Side-chain replacements in a minibinder for glycine cleavage system H protein

The target is glycine cleavage system H protein from Arthropoda.

Target sequence: MTLQRVCFQLTRQYVSKLSLLQSNKQTYCKLHHKYSSSASRLYTDRHEWIVVDKEIGTVGISKYAQESLGDVVFAQLPEPNTMVTEGAECGALESVKAASEIYSPVTGKVTEKNKEVEAKPGLINTNYYDKGWLFKVQLTKPDELKELMSEEQYQTFLKSDQEKADVEK

Starting binder sequence: DLRREAEAIRRIMKILKYILKALQDFMDRNPGSPDFREAERLYQEVLEIHRPLRNRYRRIKRELQ

Folding the sequences together gives this model.
């Protein structure tokens, strides 16, 4: 059993004792919402992620994508004030062994590019969900988010994709 | 011809990416080196050579399709 799992079980046991005194489920709803910050990321089947806050989406590539690409040495990111379209190529990442296109997960206007990533592309490998973000976009079609995968759906997708590759080989 | 130009650019870009990787490795392993700032500067210079070559390569590839 991992330390993380033990801590989770103890926390749940403590909350359960408090619930016996109150007989109310509201505390569980807040705790569930609070710990799910990674669950707020949505993913494409091309391995881009997006986190949306107040109609501004932050875009990057997943752990799986940067592992597959290897050490990133070059990044070309979309310029601020340009329009990007869902599913359209808007940038590129390159390692010594491979080049990968960045496809926008949503339609909107780019508000910011991560200049630190352009200067130090290795941030994509070491901080893919934090400092290694690629660009920010103001969404013009927020309904497009409904077609993206949650963290759980994305993990299921990765397992299914690997099983298909193994069978074909 | 365009096909030969694209292949020459691809080979040049490969060399540039190896240089970028070597500089990246040096900076990661030697953050306190007196040569660190020079490595950062060279990294940026190589990026500026690589970018227009990549853009040209992509244009040629689109024209050949």
């Amino acid at each position: 059993m991992t330390l993380q799992r033990v801590c989770f079980q103890l926390t749940r046991q403590y909350v359960s004792k408090l619930s016996l005194l109150q007989s109310n489920k509201q505390t569980y709803c807040k705790l569930h919402h609070k710990y799910s910050s990674s669950a707020s990321r949505l993913y494409t089947d091309r391995h881009e992620w997006i986190v949306v806050d107040k109609e501004i989406g932050t875009v990057g590539i997943s752990k799986y994508a940067q592992e597959s690409l290897g050490d990133v040495v070059f990044a070309q990111l979309p310029e601020p004030n340009t329009m990007v379209t869902e599913g359209a190529e808007c940038g590129a990442l390159e390692s010594v062994k491979a080049a990968s296109e960045i496809y926008s997960p949503v339609t909107g206007k780019v508000t910011e590019k991560n200049k630190e990533v352009e200067a130090k592309p290795g941030l994509i490998n070491t901080n893919y969900y934090d400092k290694g973000w690629l660009f920010k976009v103001q969404l013009t079609k927020p309904d497009e988010l409904k077609e993206l995968m949650s963290e759980e759906q994305y993990q299921t997708f990765l397992k299914s994709d690997q099983e298909k590759a193994d069978v074909e080989k | 011809d365009l096909r030969r130009e694209a292949e020459a650019i691809r080979r040049i870009m490969k060399i540039l990416k190896y240089i970028l990787k070597a500089l990246q490795d040096f900076m990661d392993r030697n953050p306190g080196s007196p040569d660190f700032r020079e490595a950062e500067r060279l990294y940026q210079e190589v990026l500026e050579i690589h970018r227009p070559l990549r853009n040209r390569y992509r244009r040629i590839k689109r024209e050949l399709q």

All structures and changes in binding described here are computed predictions, not measurements.

1. With the starting design as the reference, the first trial changes binder tyrosine 18 to glutamate. The tyrosine, in the first helix, rests against target Val96. Predicted affinity stays about the same, and the reference is kept. Glu18 only grazes the valine, and a salt bridge from binder Arg54 to target Glu101 disappears, so neither contact seems essential.

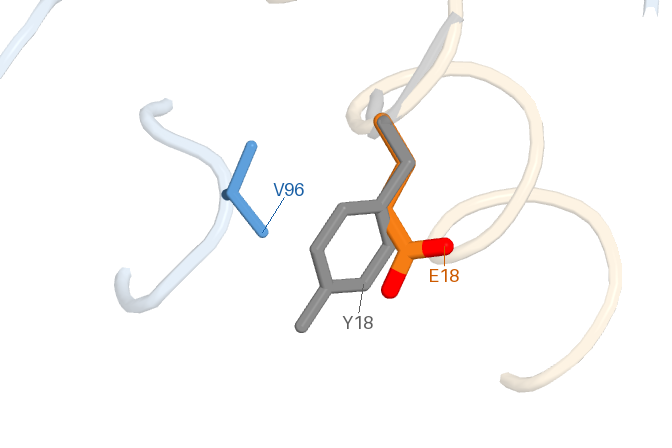
Tyrosine 18 to glutamate beside target Val96, with the old side chain overlaid in gray, the new one in orange and the target in blue. Throughout, dashed lines are the polar contacts of just the one model drawn; some don't hold up in repeat predictions, and the text doesn't count them.

2. This trial changes leucine 20 to phenylalanine, arginine 51 to phenylalanine and arginine 54 to methionine. Leu20 touches target Val73, while both arginines, in the second helix, lie against target Phe74, and Arg54 also pairs with target Glu94 and Glu101. The variant ranks far lower and cannot be placed reliably on the target. Crowding at position 20 or the loss of positive charge could be responsible, but the effects cannot be separated.

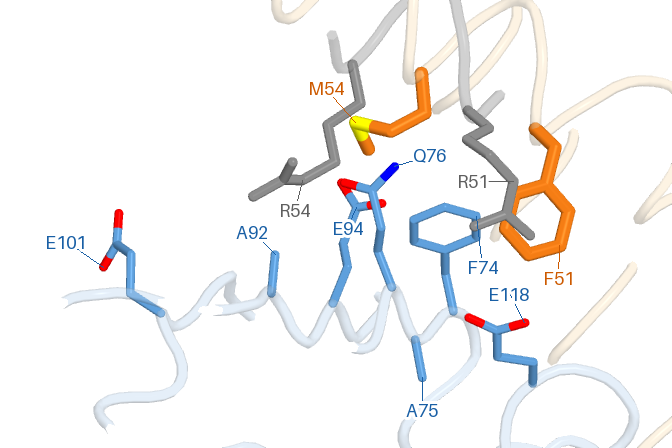
Arginine 54 to methionine and arginine 51 to phenylalanine, near target Phe74, Glu94 and Glu101.

3. Next comes glutamine 24 to tryptophan. From the binder's first helix, Gln24 makes a hydrogen bond to the backbone of target Val72. Predicted affinity decreases sharply, and no dependable binding arrangement emerges. A bulky indole probably cannot reproduce the bond made by the slender glutamine, and may not fit the space.

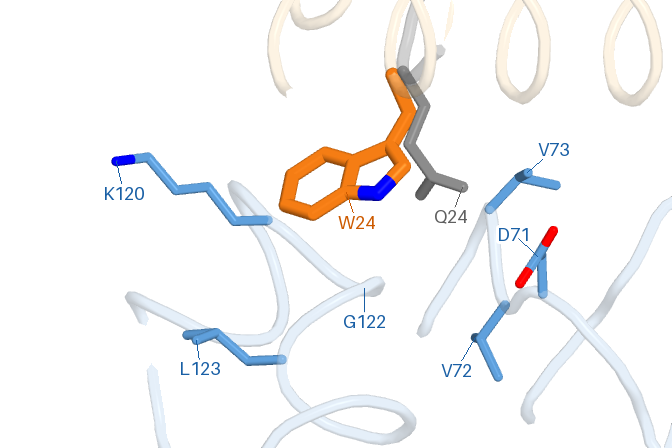
Glutamine 24 to tryptophan, overlaid on the earlier pose near target Asp71, Val72 and Val73.

4. Binder leucine 20 to tyrosine alters the side chain that sits against target Val73. The replacement is expected to reduce affinity greatly. The binder's position becomes uncertain, so new contacts cannot be read. A likely explanation is that leucine suits this nonpolar contact, whereas a longer, rigid ring with a polar tip disrupts the fit.

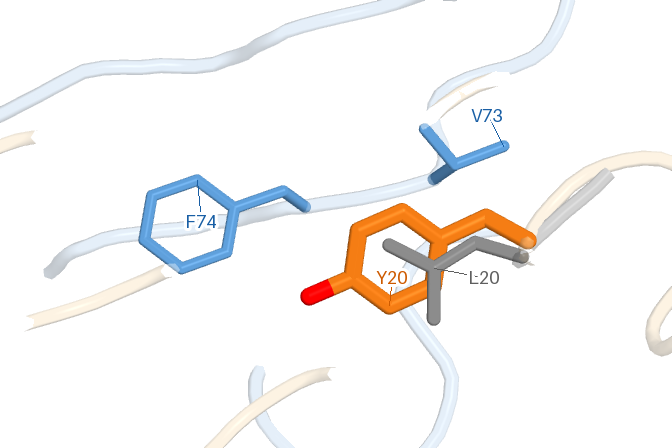
Leucine 20 to tyrosine, overlaid on the earlier pose beside target Val73 and Phe74.

5. In the binder's second helix, the replacement is tyrosine 43 to leucine. Tyr43 hydrogen-bonds to the backbone of target Val73 and leans on target Pro121. The variant comes out far behind in the prediction. Leu43 makes no lasting contact, binder Gln24 moves its bond from target Val72 to Val73, and binder Arg54 loses target Glu101. Leucine presumably lacks the reach and the hydroxyl needed here, and new packing elsewhere, on target Leu3 and Leu21, does not compensate.

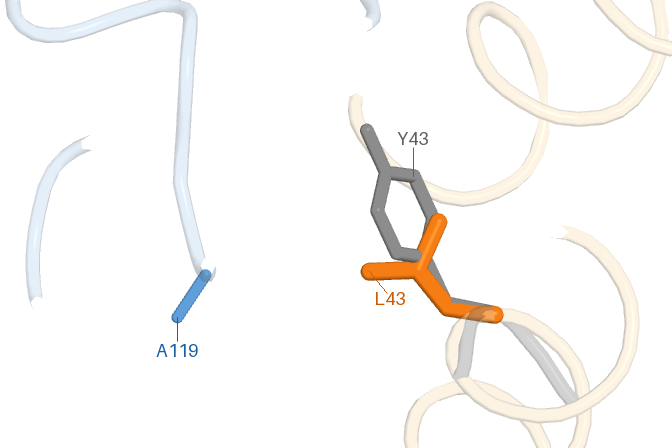
Tyrosine 43 to leucine near target Ala119, with the old binder overlaid on the new pose.

6. This trial changes lysine 14 to glutamine in the first helix, where the lysine only brushes target Val96. Predicted affinity increases, and the variant becomes the reference. Gln14 forms a hydrogen bond to the backbone of that valine, although binder Arg54 loses its salt bridge to target Glu101. The shorter, neutral amide seems better placed than lysine to engage the main chain of this target loop.

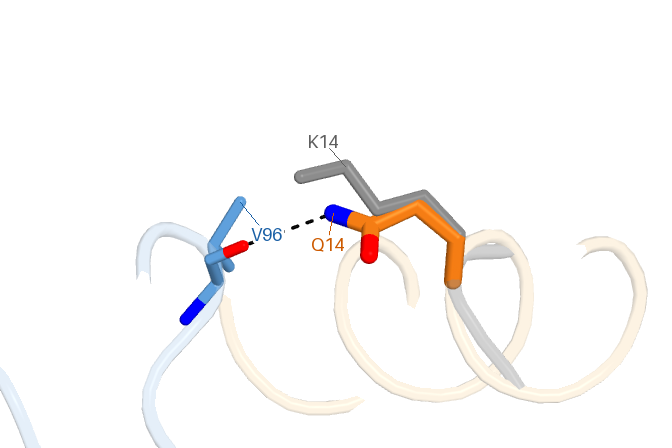
Lysine 14 to glutamine beside target Val96, with the old binder overlaid on the new pose.

7. Isoleucine 15 to valine, aspartate 35 to glutamate and glutamate 40 to arginine arrive together. Binder Asp35 skims target Leu21, and the other two have no consistent partner. The design ranks far below the reference. None of the new residues holds a contact with the target, so the contacts do not explain the drop.

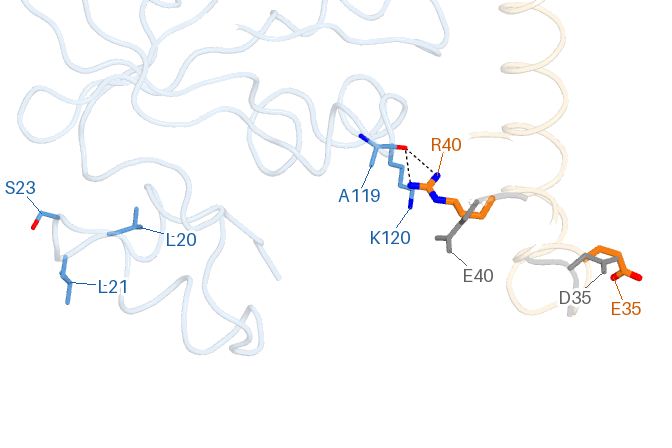
Aspartate 35 to glutamate and glutamate 40 to arginine, with target Leu21, Ala119 and Lys120.

8. Methionine 27 to glutamine alters a residue in the binder's first helix that has no stable contact with the target. Predicted affinity is essentially unchanged, and the reference stands. The binder shifts, but Gln27 finds no partner either, suggesting that this side chain contributes little to the interface.

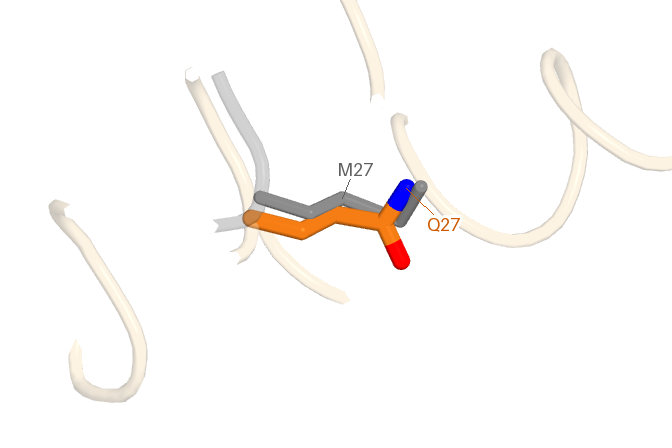
Methionine 27 to glutamine, with no target residue close enough to draw.

9. The next replacement is aspartate 35 to leucine, at a binder position in faint contact with target Leu21. The variant comes out level in the prediction and is not carried forward. Leu35 settles against target Leu20. Two leucines are chemically compatible, but this contact may be too peripheral to matter.

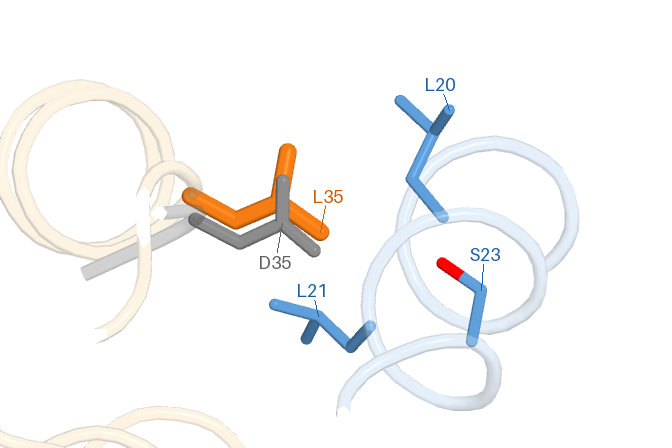
Aspartate 35 to leucine near target Leu20, Leu21 and Ser23.

10. This trial combines leucine 16 to asparagine, glutamate 45 to alanine and arginine 58 to lysine. In the reference, Leu16 has no regular partner, Glu45 hydrogen-bonds to target Tyr14, and Arg58 pairs with target Glu89 and Glu101. The variant ranks about the same, leaving the reference in place. In a shifted pose, Asn16 bonds to target Tyr14, Ala45 touches target Val15, and Lys58 preserves the salt bridges. The binder also gains packing on target Gln4 and Phe8, while its Lys17 loses the bridge to target Glu94. Gains and losses may cancel.

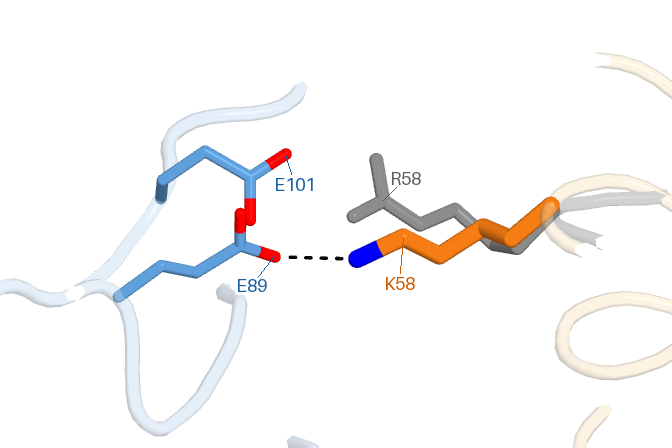
Arginine 58 to lysine beside target Glu89 and Glu101, with the old binder overlaid.

11. Here the replacements are isoleucine 12 to glutamate, leucine 42 to alanine and tyrosine 43 to isoleucine. Ile12 touches target Cys7, Leu42 lies against target Tyr14 and Lys17, and Tyr43 engages target Pro121 and the Val73 backbone. Predicted affinity decreases steeply. The binder moves, with Glu12 meeting target Leu3, Ala42 retaining only target Tyr14, and Ile43 out of steady contact. Binder Gln24 again switches its bond to target Val73, and binder Arg51 leaves target Phe74. The resemblance to trial 5 points to the missing tyrosine, though the other replacements may contribute.

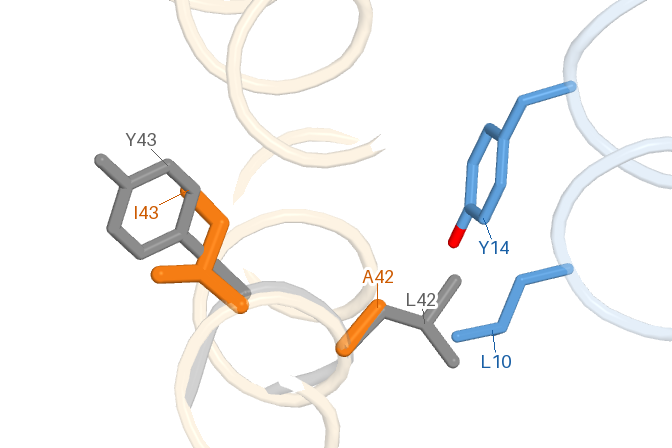
Tyrosine 43 to isoleucine and leucine 42 to alanine near target Leu10 and Tyr14, with the old binder overlaid.

12. Histidine 50 to asparagine changes a second-helix residue that rests on target Phe74 and hydrogen-bonds to target Glu94. This is expected to reduce affinity substantially. Asn50 scarcely reaches either partner, and binder Arg58 loses its bridge to target Glu101. Asparagine can donate a hydrogen bond, but it probably falls short of a site where the histidine ring provides both packing and a polar contact.

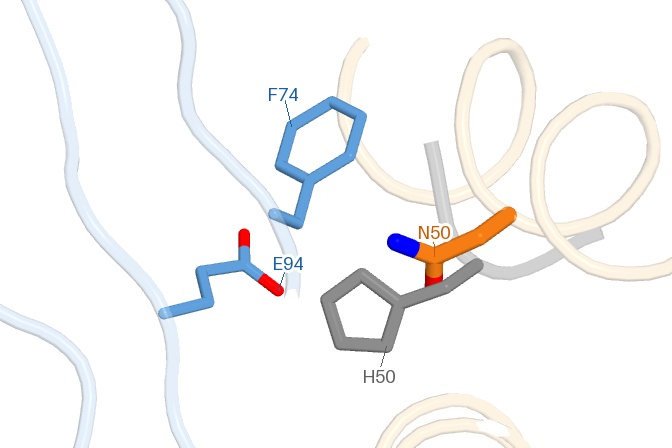
Histidine 50 to asparagine beside target Phe74 and Glu94.

13. Leucine 16 to valine is joined by glutamine 24 to leucine and arginine 58 to glutamate. Leu16 lacks a steady contact, Gln24 bonds to the target's Val72 backbone, and Arg58 bridges to target Glu89 and Glu101. The combination ranks much lower. Val16 touches target Leu10, Leu24 meets target Val73 and Pro121, and Glu58 has no partner. Binder Lys21 and Arg51 lose their packing on target Asp71 and Phe74, respectively. Losing the backbone bond and placing an acid near target glutamates are both plausible causes.

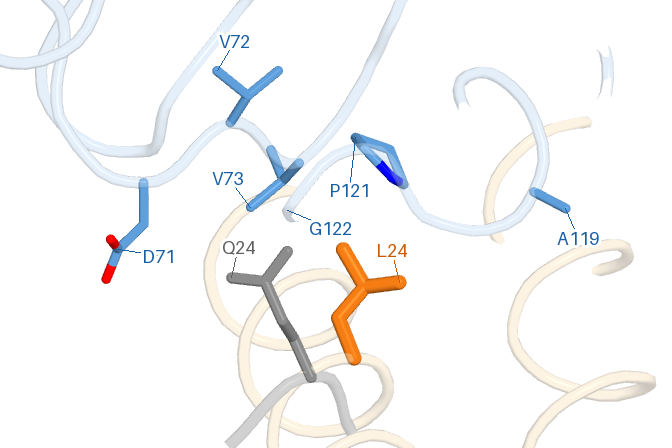
Glutamine 24 to leucine near target Val72, Val73 and Pro121.

14. Glutamine 24 to tyrosine exchanges the binder amide that bonds to the backbone of target Val72 for a phenol. The prediction puts the variant far behind, with no trustworthy placement on the target. Tyrosine can form hydrogen bonds, as can the tryptophan of trial 3, so the position seems to require glutamine's size and geometry as well as a polar group.

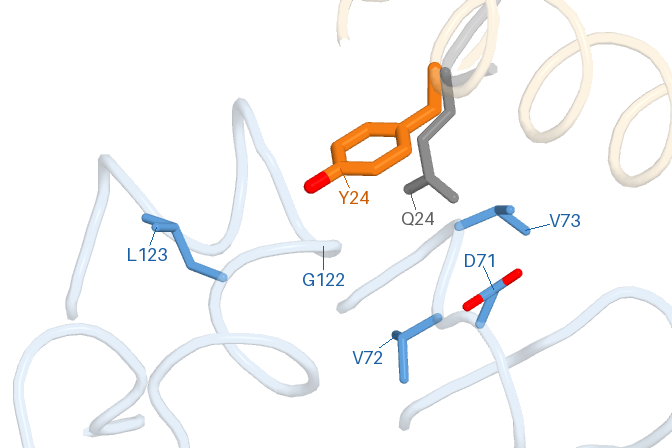
Glutamine 24 to tyrosine, overlaid on the earlier pose near target Asp71, Val72 and Val73.

15. This trial groups glutamine 24 to tryptophan, glutamate 38 to aspartate and leucine 42 to proline. Gln24 bonds to target Val72, Glu38 lightly touches target Lys17, and Leu42 contacts target Tyr14 and Lys17. Predicted affinity decreases greatly, and the binding arrangement is unresolved. Tryptophan alone produced a large loss in trial 3 and could account for this one, while proline may also distort the second helix.

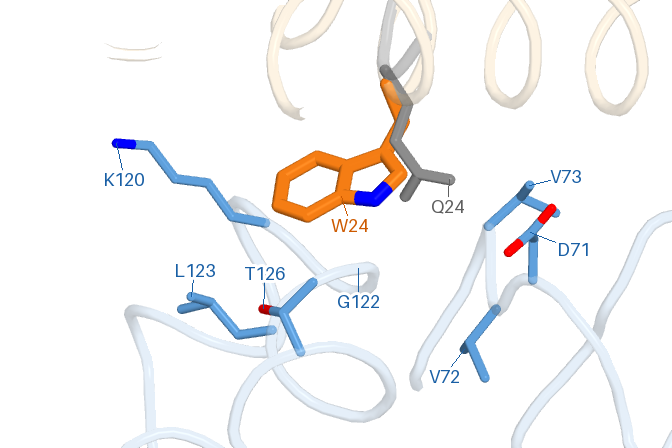
Glutamine 24 to tryptophan near target Val72, Val73, Gly122 and Leu123.

16. Aspartate 35 to glycine removes a binder side chain that only just reaches target Leu21. Little change in affinity is expected, and the reference is retained. Gly35 stays in marginal contact with the same residue. Since aspartate, leucine and glycine rank alike, this position appears tolerant.

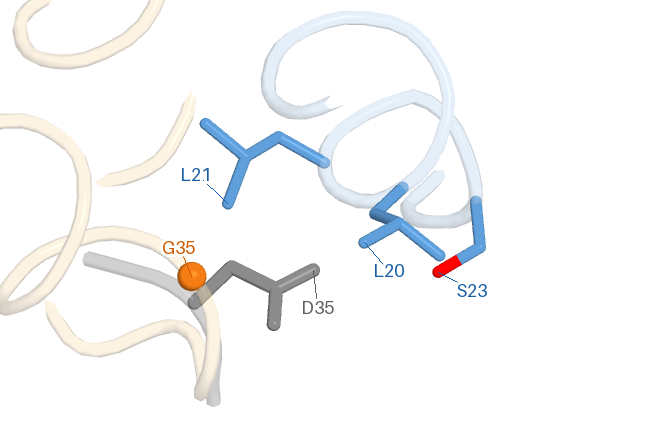
Aspartate 35 to glycine near target Leu20, Leu21 and Ser23.

17. The replacements are glutamine 14 to isoleucine, phenylalanine 26 to histidine and asparagine 30 to tyrosine. Gln14 bonds to the target's Val96 backbone, Phe26 lies against target Leu21, and Asn30, in the binder's loop, grazes target Asn24. The variant ranks lower. The pose shifts, Ile14 and His26 hold no contacts, and Tyr30 rests on target Gln22. That addition apparently fails to offset the lost hydrogen bond and nonpolar packing, though no single replacement can be blamed.

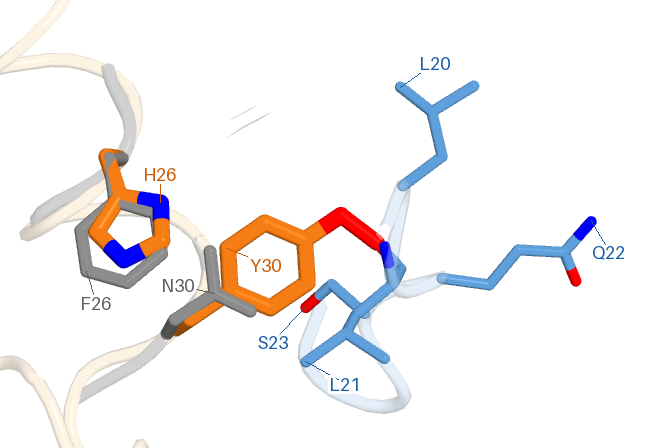
Asparagine 30 to tyrosine and phenylalanine 26 to histidine near target Leu21 and Gln22, with the old binder overlaid.

18. Glutamate 5 to alanine, proline 31 to arginine and glutamate 40 to histidine all affect binder residues without persistent target contacts. The design comes out behind in the prediction. Ala5 and His40 remain unengaged, while Arg31, in the loop, sits near target Lys120. Repulsion between these positive charges may contribute. This trial and trial 7 both remove binder Glu40, but neither isolates its role.

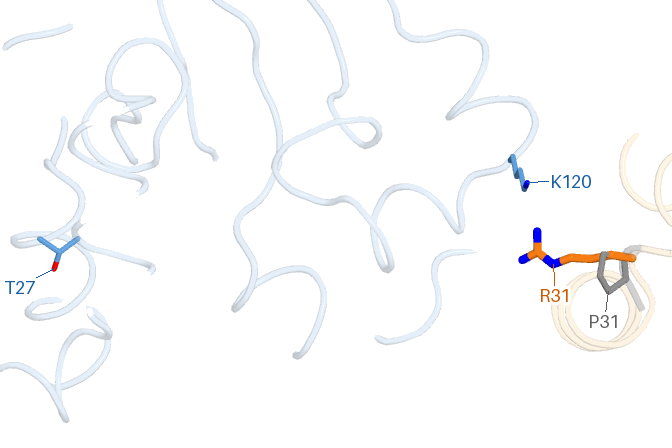
Proline 31 to arginine near target Thr27 and Lys120.

19. This trial changes binder lysine 17 to arginine, arginine 54 to tyrosine and arginine 58 to lysine. Lys17 lies against target Val73, Ser95 and Val96, pairs with Glu94 and bonds to the Ser95 backbone. Arg54 touches target Phe74 and pairs with Glu94, while Arg58 bridges to target Glu89 and Glu101. The combination is expected to enhance affinity and becomes the reference. Arg17 keeps the salt bridge and backbone bond, now lying along target Val73 and Glu94. Tyr54 spreads over target Phe74, Gln76 and Ala92, and Lys58 pairs with target Glu89. Elsewhere, binder Arg29 reaches target Gln26, binder Arg51 bonds to the target's Ala75 backbone, and binder Leu47 trades target Phe74 for Ala119. An aromatic ring may suit these target strands while positions 17 and 58 satisfy the nearby acids, but the credit belongs to the set.

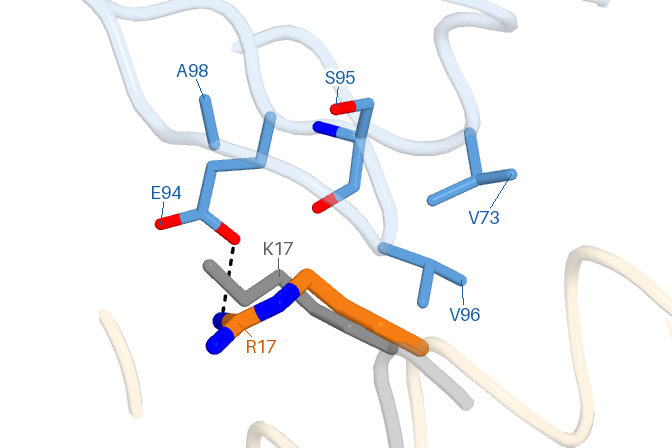
Lysine 17 to arginine near target Val73, Glu94, Ser95 and Val96.

The best design overall carries lysine 14 to glutamine from trial 6, together with lysine 17 to arginine, arginine 54 to tyrosine and arginine 58 to lysine from trial 19. It ranks far higher than the starting design, and its interface is predicted with confidence.

Final binder sequence: DLRREAEAIRRIMQILRYILKALQDFMDRNPGSPDFREAERLYQEVLEIHRPLYNRYKRIKRELQ

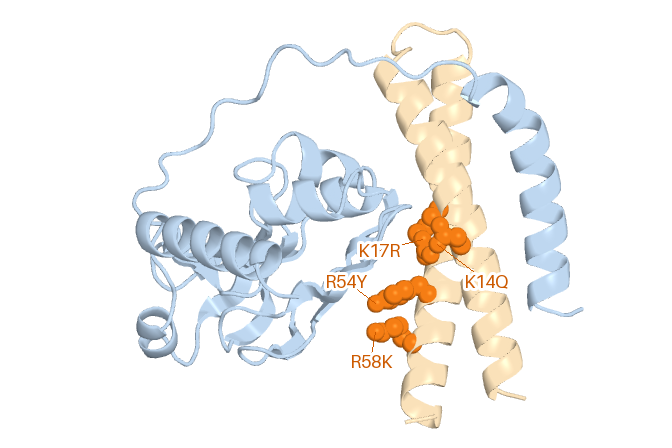
The final complex, with the target pale blue, the binder pale orange and side chains that differ from the start as orange spheres.

Against this target, the predictions favor a binder that hydrogen-bonds to exposed backbone and fits closely around target Val73 and Phe74. Single replacements give the clearest support to binder Gln24 for the Val72 backbone, Tyr43 for the Val73 backbone, Gln14 for the Val96 backbone, Leu20 for packing on Val73, and His50 for reaching both Phe74 and Glu94.

Around that core, the favored design sets positive side chains at binder positions 17 and 58 against target Glu94 and Glu89, with tyrosine at 54 covering the strands, although the benefit is seen only in combination. Binder positions 18, 27 and 35 tolerate the single replacements tried. The predictions argue against aromatic bulk at 20 or 24, aliphatic residues at 43 and a shorter side chain at 50, and more tentatively against an acid at 58 or a positive charge near target Lys120.